The target is the flagellar protein FliJ from Jeongeupia.

Target sequence: MAKFRFEFLLEMAQEARERAVAAMSEAQAAEQGARDRLAQIRHYADEYRQRLTRSAQAGITVVQFRDYQLFLGKLDDATKQQAAEVARLAGETEAALARFAECEKKLKAYEALKTRHASQQSKLELAREQKLLDEFNSRRR

Starting nanobody, numbered sequentially along the chain: QVQLQESGGGLVQAGGSLRLSCAVSGITISDYDFYWYRQAPGKQRELVAIISILDILYYADSAKGRFTISRDNTKNTVYLQMDNLKPEDTAVYYCNARSGNNSYWGQGTQVTVSS

Computed backbone of the complex, before any changes:
């Protein structure tokens, strides 16, 4: 069977697709982890606000109220920072998906060329077999 | 029984450093928010730093840039690293663990910063 002359490029495309799958998987995991942390911060901040409300209704000092409010500000800042990190990682996931799609396109293109090459080799082999049969039959005479 | 034991205090010259430890038994520190407070003679107790169960931090203005709160869950211990110490940092330092309605205090450790 004659060597498919694009075999090197097919192998490179297969390797690139495998790397793109790994990169996509890593990006999706990082994004999910960041989303989980954002949910944790939001839940904790909500519980903290409820504690402040209950404490204020029961009567707390001005100093105590200030301490609660200052830390609540830090929780708001952490929420904003984590939301931005989620958005950044979502963008990285989109980029990884796009790269995977391009790698898949290239791989499919080279697979189609290999299929066409194999089909042409089969046609050439059938033609050779027919020629040999024709030569054999013409000698019986 | 829950116990919080502060250590690492002492006498230090201005500009020096100390690391306070709050060794905890009876609870798992990853389930609690931790506060460091300090109280100088004749003054009200003041908040120094907070580390939440999510490792979100707060520092009072007097501590920002000089103090670092941290925890080591494997040693069940909370720390306050104090750098560039000043005489006005002289106080008894207390750690406090809080979760919902629960609040536990240590007995405190003396920090004295000389000129």

All structures and binding changes described here are a computational model's predictions, not observations.

## Variant 1

Problem: What does D33W+I50M+L54H do to the starting nanobody?

Solution: It is predicted to be very harmful. Originally, D33 in CDR1 forms a salt bridge with target R51 and a hydrogen bond with target Y44. In CDR2, I50 rests on target F71, while L54 lies against target Q40, I41 and Y44 and makes a backbone hydrogen bond to R37. The variant cannot be placed reliably, so its contacts are unknown. Tryptophan cannot keep the salt bridge, but no single substitution can be blamed.

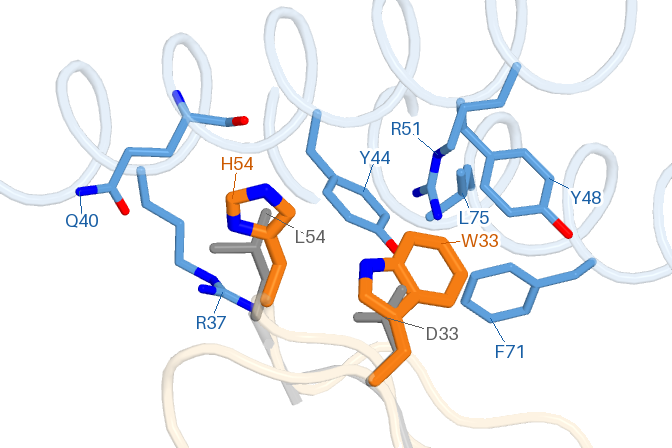
D33W and L54H laid onto the earlier pose near target R37, Y44 and R51, with old side chains gray, new ones orange and target residues blue. Dashes in these pictures mark polar contacts in a single prediction; the text follows the consensus of the predictions, so the two can differ.

## Variant 2

Problem: How does Y58E, in CDR2, fare?

Solution: The model makes binding far less likely. The Y58 ring covers target L70 and F71, whereas the glutamate variant has no dependable pose. Perhaps this design cannot spare that hydrophobic contact.

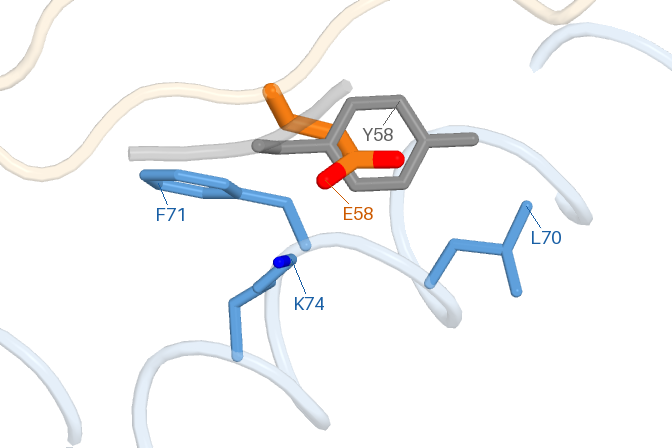
Y58E beside target L70, F71 and K74.

## Variant 3

Problem: What happens with I53V+L54D+I56Q, all in CDR2?

Solution: Binding is predicted to weaken. I53 leans on target Y44, next to L54, and I56 nestles among target I41, F71, L75 and A78. The new contacts are unresolved. Shrinking one hydrophobic side chain and making two others polar probably suits this oily surface poorly, though the effects cannot be separated.

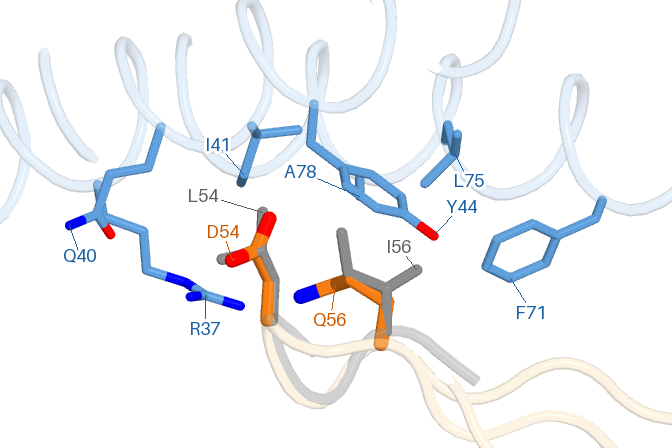
I56Q and L54D laid onto the earlier pose, near target R37, I41, Y44, F71 and L75.

## Variant 4

Problem: Is L54Y helpful, harmless or harmful?

Solution: It is predicted to be harmful. Leucine fits against target Q40, I41 and Y44, and with tyrosine no convincing complex emerges. A long, rigid ring may fit badly there, or disturb the backbone bond to target R37.

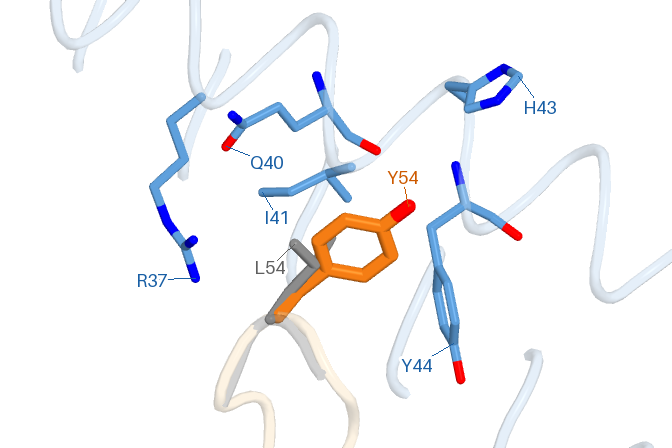
L54Y laid onto the earlier pose, with target R37, Q40, I41, H43 and Y44.

## Variant 5

Problem: What is the effect of I50K?

Solution: The variant is predicted to bind much more weakly. I50 offers a nonpolar surface to target F71. Where lysine would sit is uncertain, but burying its charge in that spot is likely to be costly.

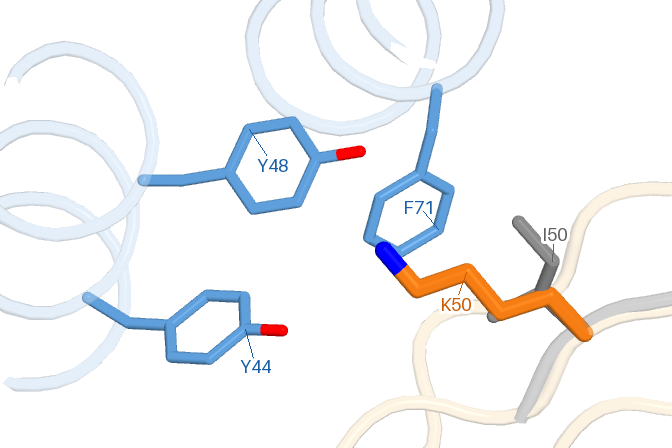
I50K laid onto the earlier pose, near target Y44, Y48 and F71.

## Variant 6

Problem: How does I50Y+I53P+Y58T compare with the running best?

Solution: By the model, it is far less likely to bind. The original residues contact target F71, Y44 and L70, and their replacements yield no trustworthy arrangement. Tyrosine could crowd F71, proline could bend the loop, and threonine covers less surface, but none is tested alone.

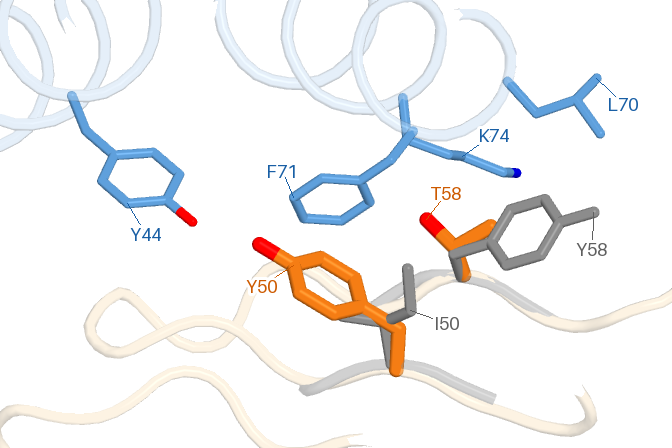
Y58T and I50Y laid onto the earlier pose, with target Y44, L70, F71 and K74.

## Variant 7

Problem: What does Y58K do?

Solution: The prediction is much weaker binding, with no settled pose. Lysine removes the ring that meets target L70 and F71, and its positive charge may be repelled by nearby target K74.

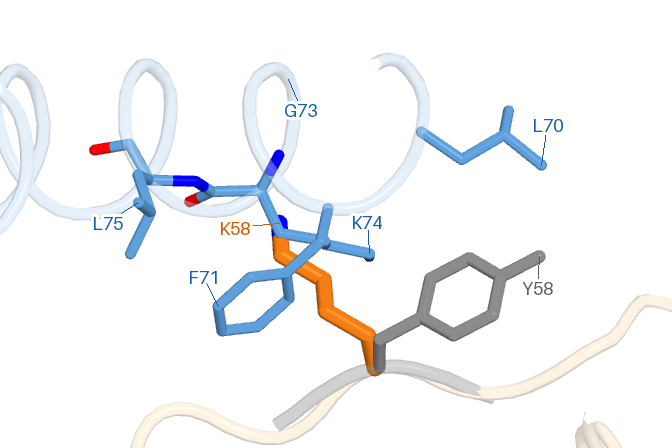
Y58K laid onto the earlier pose, beside target L70, F71 and K74.

## Variant 8

Problem: What follows from D33M+I50Y+R98M?

Solution: Together they are predicted to be very harmful. Methionine cannot reproduce the salt bridge from D33 to target R51, and tyrosine adds bulk where I50 meets target F71. R98, in CDR3, only grazes target Y68. The first two changes look more suspect, but without a reliable structure that remains a guess.

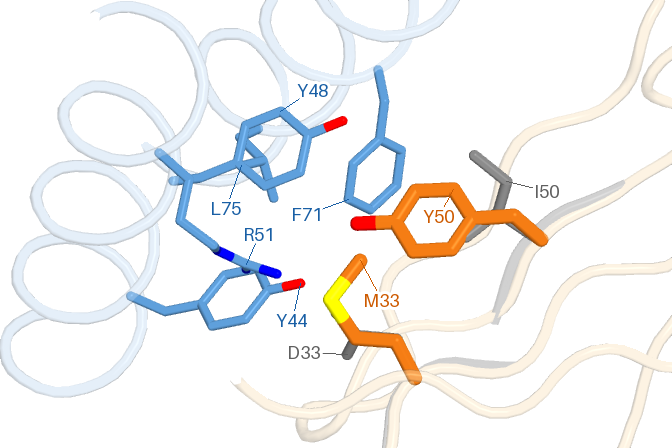
D33M and I50Y laid onto the earlier pose, near target Y44, R51 and F71.

## Variant 9

Problem: How does Y58H fare?

Solution: It is less likely to bind, by the model, though the drop is smaller than with glutamate or lysine. Its placement is uncertain. The smaller, more polar ring may replace only part of tyrosine's contact with target L70 and F71.

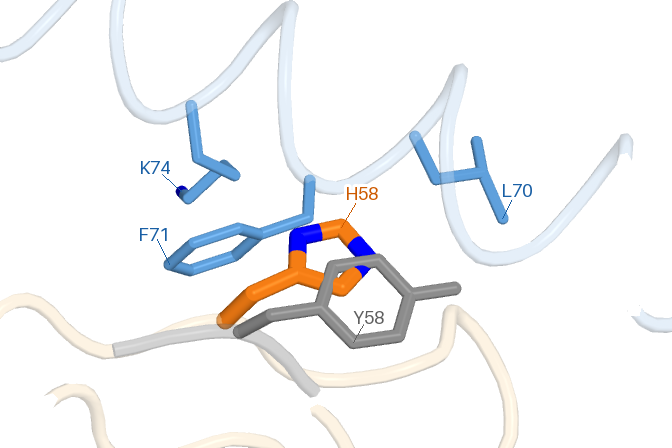
Y58H beside target L70, F71 and K74.

## Variant 10

Problem: What does I53D change?

Solution: Predicted binding falls sharply, and the model finds no credible complex. I53 sits against the ring of target Y44, where a short, charged side chain would plausibly be a poor partner.

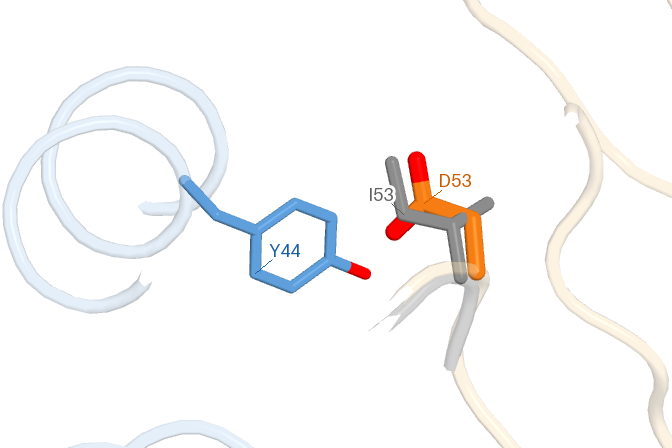
I53D laid onto the earlier pose, next to target Y44.

## Variant 11

Problem: What is expected of L54S?

Solution: It is predicted to be very harmful. No firm pose shows the new contacts, but serine is probably too small and polar to cover target Q40, I41 and Y44 as leucine does. Together with L54Y, this suggests that both size and shape matter here.

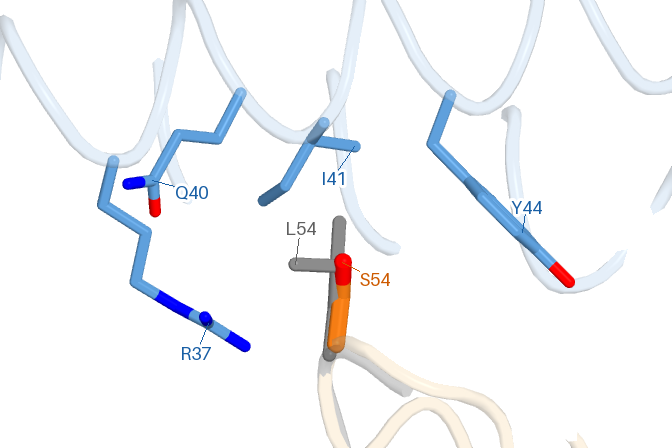
L54S laid onto the earlier pose, with target R37, Q40, I41 and Y44.

## Variant 12

Problem: Where does I53S leave the design?

Solution: It is predicted to bind more weakly, though the loss is less severe than with aspartate. The pose is again doubtful. Serine likely gives up the hydrophobic contact with target Y44 without the added cost of a charge. The starting nanobody remains the running best.

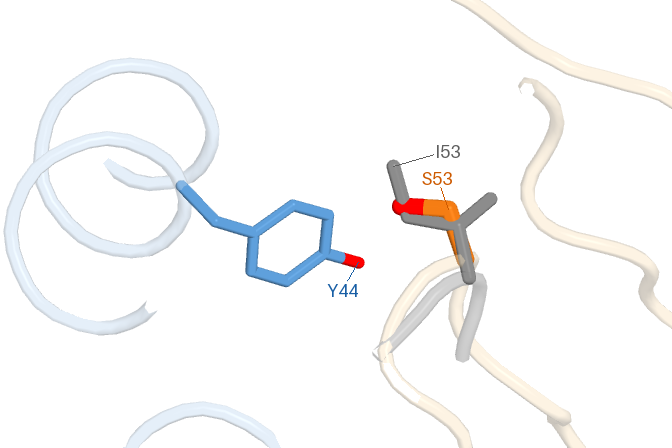
I53S next to target Y44.

## Variant 13

Problem: What does L54I+L57T+G100R do?

Solution: It is predicted to bind much more tightly and becomes the running best. I54 keeps leucine's contacts, including the backbone bond to target R37. T57, like L57, only brushes target F71 and K74.

The clearest change is in CDR3. G100 scarcely reaches target R51, whereas R100 forms a salt bridge with target E47, despite lying near the like charge of target R54. Binder Y35 also gains a hydrogen bond to target Y48. The salt bridge is a plausible contributor, but the credit belongs to the three substitutions jointly.

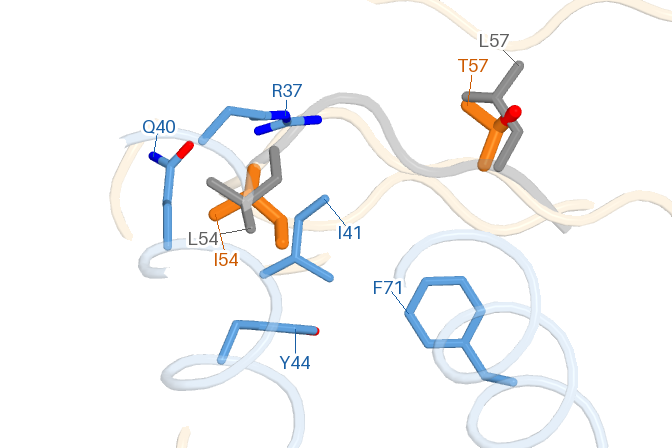
L54I and L57T with target R37, Q40, I41, Y44 and F71.

## Variant 14

Problem: What happens when I56V is added to the running best?

Solution: The model predicts weaker binding, so I56 stays. Valine retains target F71, L75 and A78 and picks up K74, but loses I41. Isoleucine's extra carbon appears to help span this hydrophobic patch.

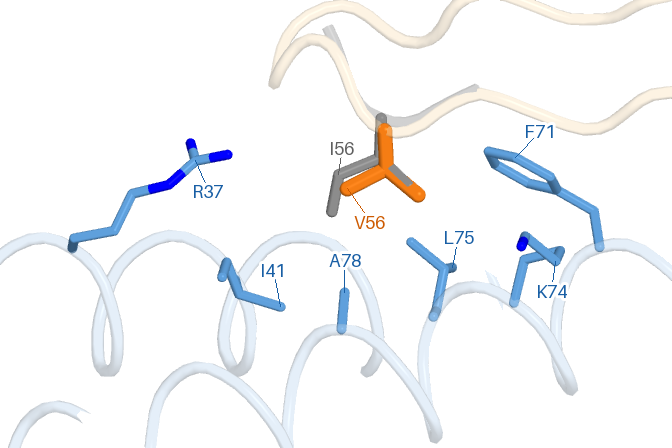
I56V among target I41, F71, K74, L75 and A78.

## Variant 15

Problem: What does Y58E do in the design carrying L54I+L57T+G100R?

Solution: Here it is predicted to be helpful, and it is kept. E58 maintains tyrosine's contacts with target L70 and F71 and adds K74. Binder I56 also reaches K74, while the bond from binder Y35 to target Y48 disappears. Glutamate may suit the nearby positive charge, although no salt bridge is modelled.

The same substitution was predicted to be very harmful in variant 2. The contacts do not fully explain the reversal; perhaps the newer design is anchored well enough to spare the ring.

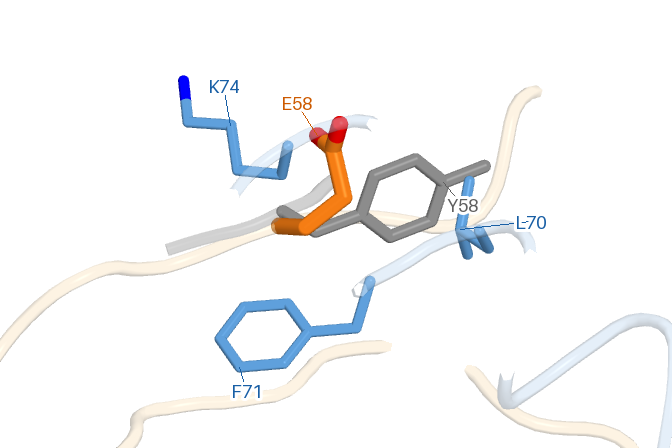
Y58E beside target L70, F71 and K74.

## What this target wants

The best design overall carries L54I+L57T+Y58E+G100R: QVQLQESGGGLVQAGGSLRLSCAVSGITISDYDFYWYRQAPGKQRELVAIISIIDITEYADSAKGRFTISRDNTKNTVYLQMDNLKPEDTAVYYCNARSRNNSYWGQGTQVTVSS

It is predicted to bind much more tightly than the start, with moderate confidence in the modelled interface.

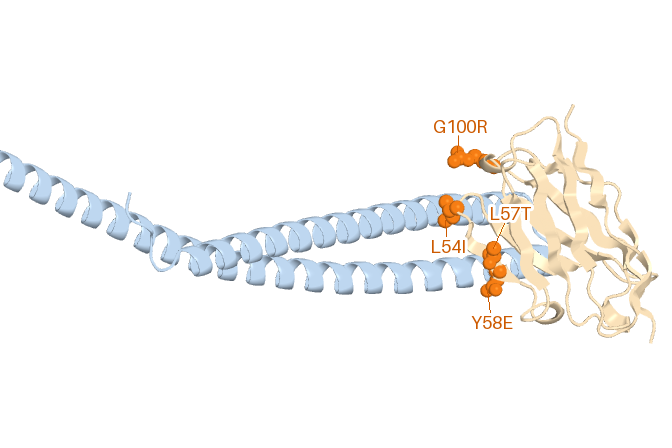
The final complex, with the target pale blue, the binder pale orange and side chains that differ from the start as orange spheres.

The predictions favor a hydrophobic CDR2 laid across the target's helical surface around Y44 and F71. That means isoleucine at binder positions 50, 53 and 56, and leucine or isoleucine at 54, whose backbone bonds to target R37. Binder S52 also touches both target rings, and framework L47 meets target D67, though neither was varied.

Around this core, the favored design pairs opposite charges: binder D33 with target R51, and binder R100 with target E47. Neither position was changed alone. Position 58 depends on context, with tyrosine preferred in the starting design and glutamate once L54I+L57T+G100R is present.

The predictions argue against lysine at 50 or 58, aspartate or serine at 53, serine or tyrosine at 54, and shortening I56 to valine.